The binder covers a mixed surface on a response regulator from Geminicoccus: helical positions bearing aromatic and acidic side chains, a neighbouring loop rich in tyrosine, and the C-terminal tail. It is an antibody Fv with a heavy chain (HC) and a light chain (LC), each numbered sequentially. All structures and binding effects described here are computed, not measured.

Target sequence: MAIERRSAPLRGRRILVAEDDFFAADDIVQALERAGAEVVGPASDLRQANQIARSGAIDGAILDVNLMGQLSFPVADTLAEHGVPFLFATGYDPAVLPYTYRDVPCFTKPVPAHAIVAAMAAARPLQAAH

Starting design: VH: EVQLVESGGGLVKPGGSLKLSCTASGFTFSNYYMSWVRQTPEKRLEWVAFINPDGGSTYYPDTVKGRFTISRDNAENTLYLQMSSLKSEDTAIYYCARHYGIFMDYWGLGTTLTVSS VL: DIQMTQSPSSLSASLGGRVTITCKASQDVYGLVAWYQHKPGKGPRLLIHYASTLQPGIPSRFSGSGSGRDYSFSISNLEPEDVATYYCLQATRPHSFGAGTKLELK

The predicted pose of the binder on its target:
Amino acid sequence: MAIERRSAPLRGRRILVAEDDFFAADDIVQALERAGAEVVGPASDLRQANQIARSGAIDGAILDVNLMGQLSFPVADTLAEHGVPFLFATGYDPAVLPYTYRDVPCFTKPVPAHAIVAAMAAARPLQAAH
Amino acid sequence: EVQLVESGGGLVKPGGSLKLSCTASGFTFSNYYMSWVRQTPEKRLEWVAFINPDGGSTYYPDTVKGRFTISRDNAENTLYLQMSSLKSEDTAIYYCARHYGIFMDYWGLGTTLTVSS
Amino acid sequence: DIQMTQSPSSLSASLGGRVTITCKASQDVYGLVAWYQHKPGKGPRLLIHYASTLQPGIPSRFSGSGSGRDYSFSISNLEPEDVATYYCLQATRPHSFGAGTKLELK
């Protein structure tokens, strides 16, 4: 049985990308846009990412665990409160996910673009916060 | 305002069972990770159960694994703790706690379980 | 499991004074530390999260600091309502609490 290709599995999605590495961010953005998403960001620091997360204007997020030397978990806390699905990307260094988020998808960088698109397509908002 | 109201505590003999409830109000319950935490007679706080927003993932420390079951009914804004095979060391005040992400930011007043012969 | 060694187990201090409570983790907890106030008949109240961030509505006389394995919590300008037991919590894996510090006024 053949698996049908999707041309825009993320159509209508507004996805925050919080990633401070220019090339990693650009790769992720292009993959999401090809999948039909509107990308918000990329946000390169914790303050910018958290402002976007509080805005209510997104329905998904991809978070680098380490953003400019700070753990991105405060942004994840905001997203969880708003019922916005998210996933983590992490570098080689030890990534310590809080126990609360152990079931959140976490990819070791460099992350294949198709894997991020598939994970975001499978994740849906649990409930609109506003 | 956020409220968490526990109920269902009481006196139970060893080996018995009891189900605790926690009714939530003032927030969108289905968005939040929830926990049960107990305070022992020695005033120690022990985390005893954890559940994710949709109820699909749960966790228990070894001390209660297999005996306690956390669950939630998001339509009724209610968290549960089913306890079985109760032991005297389970005697405690049991708190319902809401997570703001990682940290528990609101707790109920607790309900007391006493397990004794 | 990560152990949080909280010191001291009890304190006496005067109104208007300052106290400091410490927690040492058995391994690095990456600043994922909270501090709770607990009074009998009530649920614990979150004061500080992420080691140093004050919870909304908590007076600024409460403060926290630390990194790695070593964390501190302080109350300045002590008031009668600060009589309570205080607990640290680490939230890496799995959640665990310090044994508590009972604060009394002289």

In the starting model, HC Tyr100 and LC Tyr50 hydrogen-bond to the target's helical acids, Glu81 and Asp77 respectively. HC Ile102 and LC Leu32 rest against target Phe73 and Pro98, while HC Tyr33, Trp47, Phe50 and Tyr59 line the target loop from Tyr99 to Arg102. Each round is compared with the parent sequence, the best design up to that point.

Round 1 changes HC tyrosine 33 to methionine and HC threonine 58 to aspartate, and the variant underperforms in silico by a wide margin. In the parent, Tyr33 lies against target Thr100 and Tyr101, and the Thr58 backbone hydrogen-bonds to target Arg102. The variant yields no reliable complex. A flexible methionine may substitute poorly for a flat ring, but the aspartate could also be responsible.

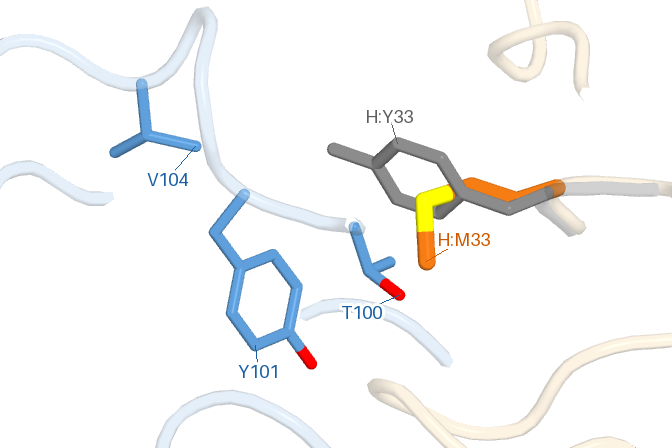
HC tyrosine 33 to methionine, overlaid on the parent pose near target Thr100, Tyr101 and Val104, with the old side chain gray, the new one orange and target residues blue. Only one of the repeated predictions is pictured each time, with dashes for its possible hydrogen bonds; the text counts only contacts that most of the models share.

Round 2 takes HC tyrosine 59 to leucine and HC histidine 99 to serine, giving a poorer predicted binder. Leucine keeps the tyrosine's contacts with target Tyr99 and Arg102, while serine gives up the histidine's marginal contact with target Thr100. Hydrogen bonds also disappear between the HC Ile102 backbone and target Thr100, and between LC Tyr50 and the target Phe73 backbone. The smaller side chains may therefore loosen the surrounding interface.

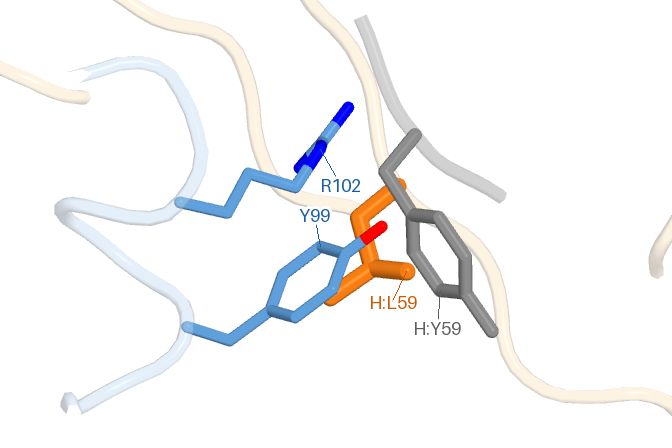
HC tyrosine 59 to leucine, with target Tyr99 and Arg102.

In round 3, HC tyrosine 33 to phenylalanine and LC tyrosine 50 to histidine make the design much less likely to bind, by the model. LC Tyr50 normally lies across target Phe73, Pro74 and Asp77, hydrogen-bonding to Asp77 and the Phe73 backbone. The shorter histidine may not span these partners, and phenylalanine removes the hydroxyl at HC 33. With no dependable pose, the effects cannot be separated.

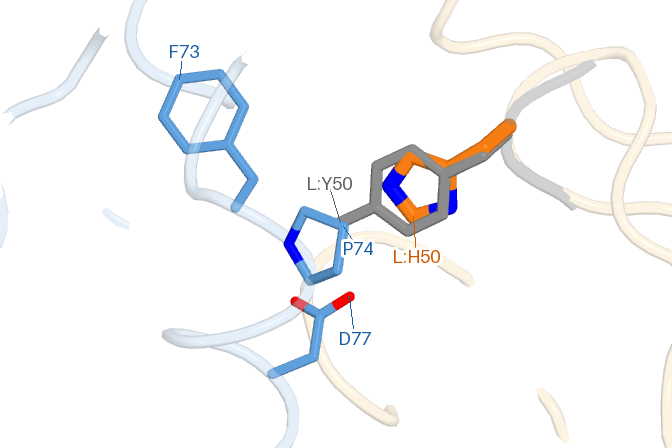
LC tyrosine 50 to histidine, overlaid on the parent pose beside target Phe73, Pro74 and Asp77.

Round 4 combines HC phenylalanine 50 to valine with HC glycine 101 to valine and strongly underperforms in silico. Phe50 had rested on target Thr100, and Gly101 had only grazed target Asp77, Thr100 and Tyr101. The model cannot place the variant with confidence. One valine removes aromatic surface and the other adds branched bulk close to the target, either of which could disturb the fit.

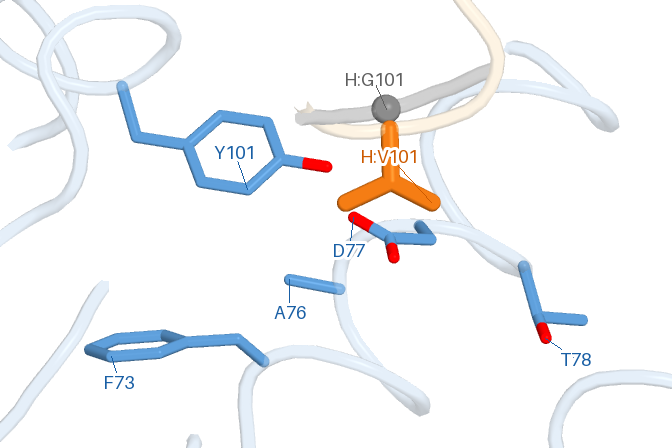
HC glycine 101 to valine, overlaid on the parent pose near target Phe73, Ala76, Asp77, Thr78 and Tyr101.

Round 5 changes only HC glycine 101 to phenylalanine, and the result is a far poorer predicted binder. The glycine's light contacts give way to no well-defined complex. In this parent's pose, there is probably too little room for a ring between the binder loop and the target helix around Asp77.

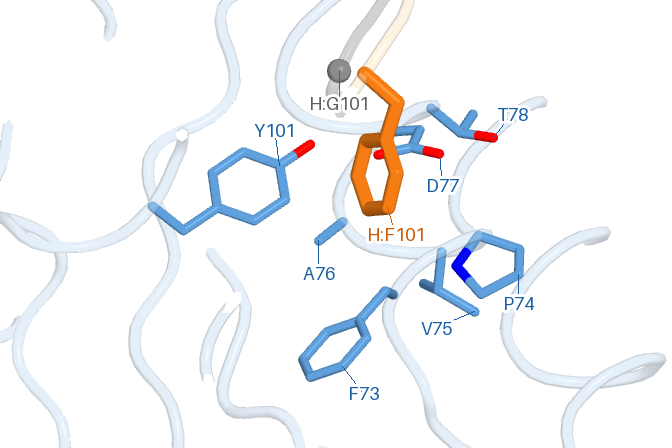
HC glycine 101 to phenylalanine, overlaid on the parent pose near target Phe73 through Thr78 and Tyr101.

Round 6 pairs LC tyrosine 30 to phenylalanine with LC arginine 93 to proline, and the variant outperforms the parent in silico. Position 30 moves from target Val96 to Leu71, a suitable partner for a nonpolar ring. Whereas Arg93 lay only against target Tyr99, the compact proline meets target Leu97, Pro98, Tyr99 and Arg102.

The pose shifts as well. HC Tyr33 and the HC Gly101 backbone gain hydrogen bonds to target Thr100, and LC Leu32 reaches target Leu71. HC Asn31 and Tyr32 leave target Glu81, and HC Tyr33 leaves target Tyr101. The gain may reflect this reseating and cannot be assigned to either replacement alone. Both enter the parent sequence.

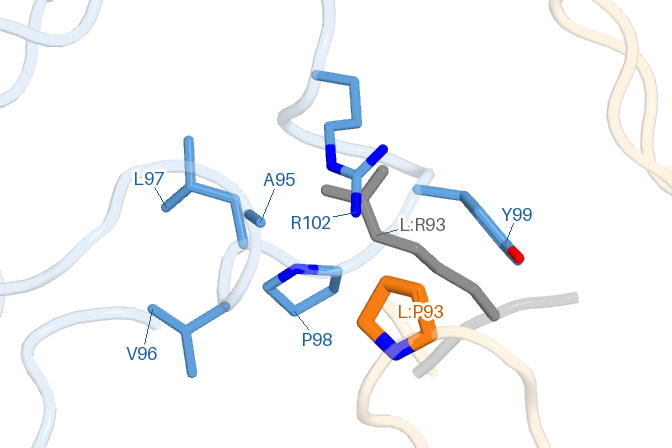
LC arginine 93 to proline, with target Ala95 through Tyr99 and Arg102.

With HC tyrosine 33 to isoleucine and LC tyrosine 50 to leucine, round 7 is far less likely to bind, by the model. In the new parent, Tyr33 packs against target Thr100 and bonds to its backbone, while Tyr50 covers target Phe73 and Pro74 and bonds to Asp77. Aliphatic side chains cannot supply those hydrogen bonds, which may explain why no credible pose emerges.

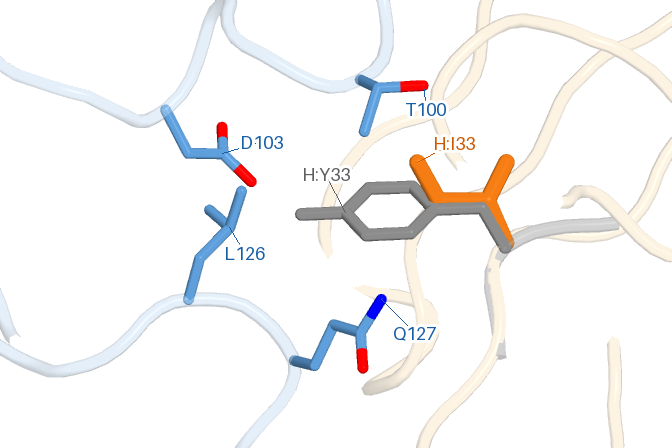
HC tyrosine 33 to isoleucine, overlaid on the parent pose near target Thr100, Asp103, Leu126 and Gln127.

Round 8 introduces HC asparagine 52 to tyrosine and LC tyrosine 50 to valine, yielding a much poorer predicted binder. Asn52 had hydrogen-bonded to target Asp103, and valine has neither the reach nor the hydroxyl that Tyr50 offered target Asp77. The variant's placement is too uncertain to assign new contacts.

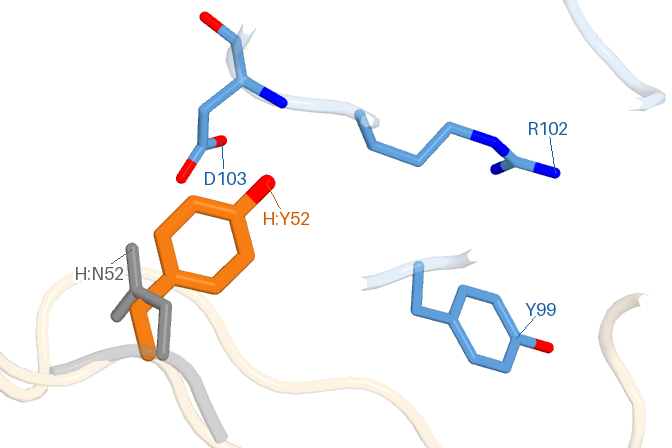
HC asparagine 52 to tyrosine, overlaid on the parent pose near target Tyr99, Arg102 and Asp103.

Round 9 makes HC asparagine 52 to tyrosine by itself, and it too underperforms severely in silico, again without a reliable pose. A small amide suits the bond to target Asp103, whereas a long aromatic side chain probably overshoots it and crowds the loop. Because this replacement suffices for a large loss, round 8 says little about valine at LC 50.

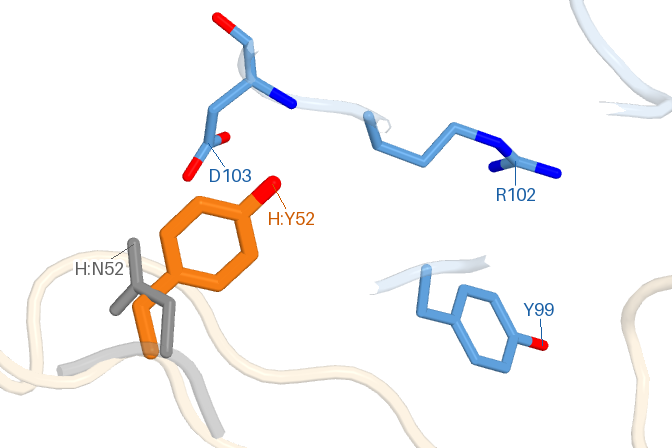
The single replacement HC asparagine 52 to tyrosine, overlaid on the parent pose beside target Tyr99, Arg102 and Asp103.

In round 10, HC tyrosine 100 to glutamate leaves the design far less likely to bind, by the model. The tyrosine had hydrogen-bonded to target Glu81, and the variant has no convincing complex. Exchanging a hydrogen-bond donor for a carboxylate plausibly turns attraction into repulsion at this acidic helix.

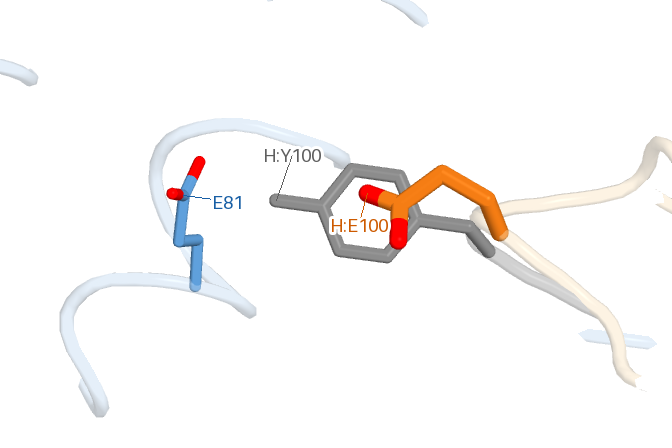
HC tyrosine 100 to glutamate, overlaid on the parent pose with target Glu81.

Round 11 changes LC proline 93 to asparagine and performs about as well as the parent in silico. Asparagine retains only target Tyr99 from the proline's contacts, and the pose shifts. HC Tyr33 and Gly101 lose their hydrogen bonds to target Thr100, and HC Asn52 its bond to target Asp103. In exchange, HC Tyr32, Tyr33 and Phe50 pack against target Glu81, Tyr101 and Thr100 respectively. Proline's wider contact thus seems dispensable, suggesting that round 6 may owe more to Phe30 or to removing the arginine. The parent keeps proline.

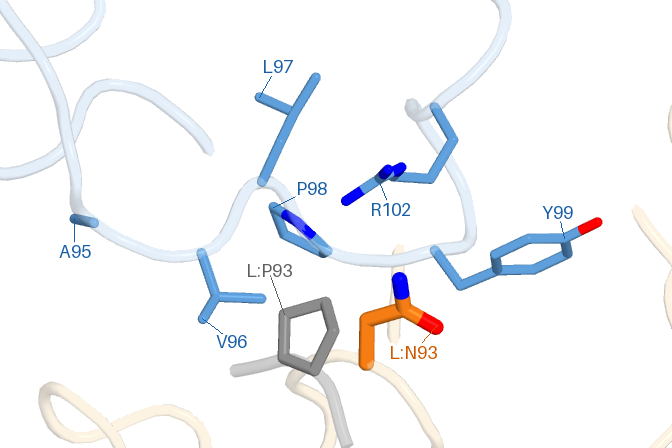
LC proline 93 to asparagine, with target Ala95 through Tyr99 and Arg102.

Round 12 returns to HC glycine 101 to phenylalanine, which now gives a better predicted binder. The backbone hydrogen bond to target Thr100 persists, and the new residue packs against target Asp77, Ala80, Glu81, Thr100 and Ala128. HC Tyr100 also gains packing with target Glu81. Only LC Phe30 and Pro93 distinguish this variant from that of round 5, so the shifted pose they bring probably makes room for the ring. Phe101 is carried forward.

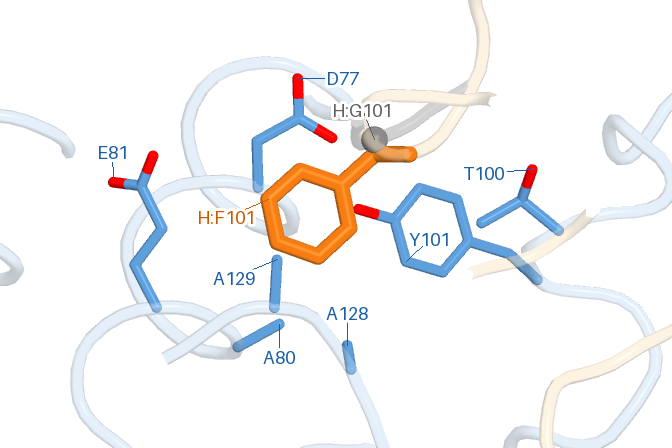
HC glycine 101 to phenylalanine, with target Asp77, Ala80, Glu81, Thr100, Tyr101, Ala128 and Ala129.

Round 13 adds HC asparagine 31 to threonine and LC histidine 95 to aspartate, and the design is more likely to bind, by the model. The backbone hydrogen bond from position 31 moves from target Ala129 to His130. HC Phe101 likewise trades target Ala128 for His130, and HC Tyr100 loses its packing on target Glu81. Asp95 only brushes target Tyr99, against which the histidine had packed. A better arrangement of the target's tail is possible, but these exchanges do not clearly explain the gain. Both replacements join the parent sequence.

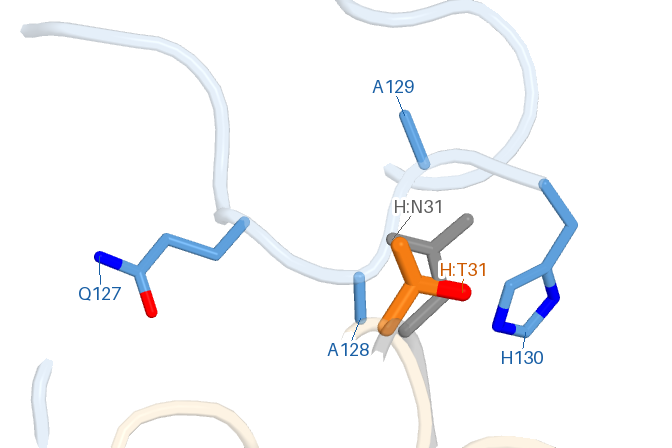
HC asparagine 31 to threonine, with target Gln127, Ala128, Ala129 and His130.

Round 14 reverts HC phenylalanine 101 to glycine, and the variant underperforms in silico. Glycine keeps the backbone bond to target Thr100 but loses the packing against target Asp77, Ala80, Glu81, Thr100 and His130. The HC Thr31 bond to target His130 also disappears. The ring therefore appears to fill useful space and may help hold the tail. The parent retains it.

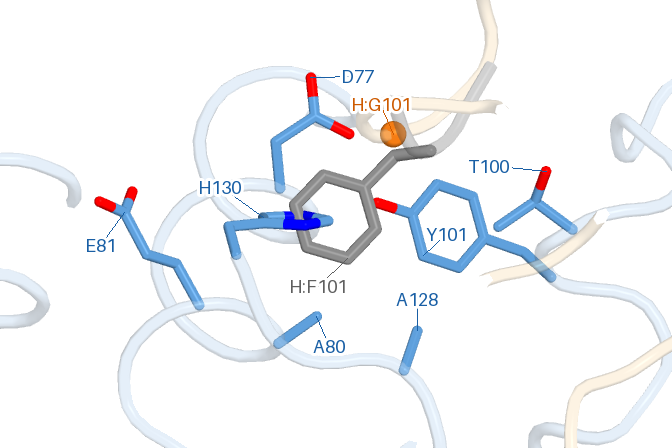
HC phenylalanine 101 to glycine, with target Asp77, Ala80, Glu81, Thr100, Tyr101, Ala128 and His130.

Round 15 changes HC tyrosine 32 to threonine and HC phenylalanine 101 to histidine, producing a comparable predicted binder. Thr32 lacks the tyrosine's contact with target His130. His101 covers less of the target, but keeps Asp77, Glu81 and the backbone bond to Thr100, and adds a hydrogen bond to Glu81. HC His99 gains packing on target Thr100, while HC Thr31, Tyr33 and Asp54 lose their contacts with the target's tail. Polar bonding to the helix may offset those losses. The parent is unchanged.

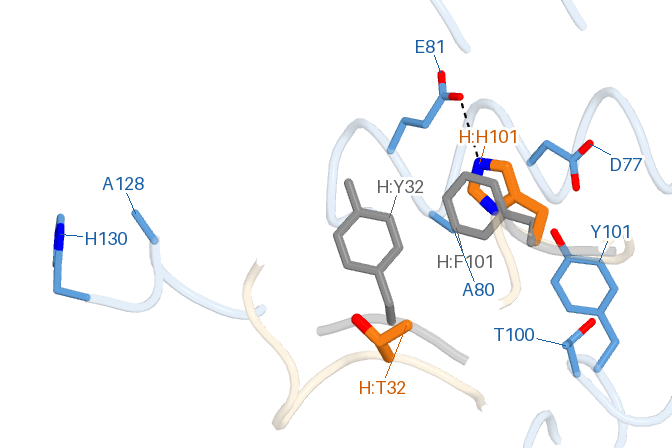
HC phenylalanine 101 to histidine and HC tyrosine 32 to threonine, with target Asp77, Ala80, Glu81, Thr100, Tyr101, Ala128 and His130.

The best design overall is that of round 13, carrying HC Thr31 and Phe101 and LC Phe30, Pro93 and Asp95. It is a far better predicted binder than the starting design, and its interface is modelled with confidence.

Final design: VH: EVQLVESGGGLVKPGGSLKLSCTASGFTFSTYYMSWVRQTPEKRLEWVAFINPDGGSTYYPDTVKGRFTISRDNAENTLYLQMSSLKSEDTAIYYCARHYFIFMDYWGLGTTLTVSS VL: DIQMTQSPSSLSASLGGRVTITCKASQDVFGLVAWYQHKPGKGPRLLIHYASTLQPGIPSRFSGSGSGRDYSFSISNLEPEDVATYYCLQATPPDSFGAGTKLELK

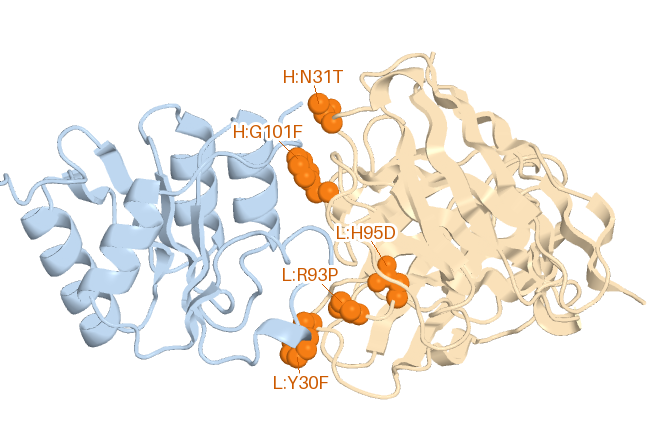
The whole final complex, with the target pale blue, the binder pale orange and side chains that differ from the start as orange spheres.

The predictions favor hydrogen-bond donors facing the target's acids: HC Tyr100 at Glu81, the small HC Asn52 at Asp103, and LC Tyr50 at Asp77. They favor nonpolar LC Phe30, LC Leu32 and HC Ile102 over the target patch of Leu71, Phe73 and Pro98, and aromatic HC Tyr33, Trp47, Phe50 and Tyr59 along target Tyr99 to Arg102. Support for HC Tyr33, Phe50 and Tyr59 and LC Tyr50 comes only from paired replacements, and Trp47, Leu32 and Ile102 are never varied.

At HC 101, the model prefers a ring against the target helix, provided the light chain seats the binder suitably; phenylalanine serves, and histidine is tolerated alongside HC Thr32. LC 93 accepts proline or asparagine, and contacts with the target's tail appear exchangeable. The predictions argue against an acid at HC 100, a bulky ring at HC 52, shrinking the aromatic side chains that line the target loop, and adding bulk at HC 101 in the starting pose.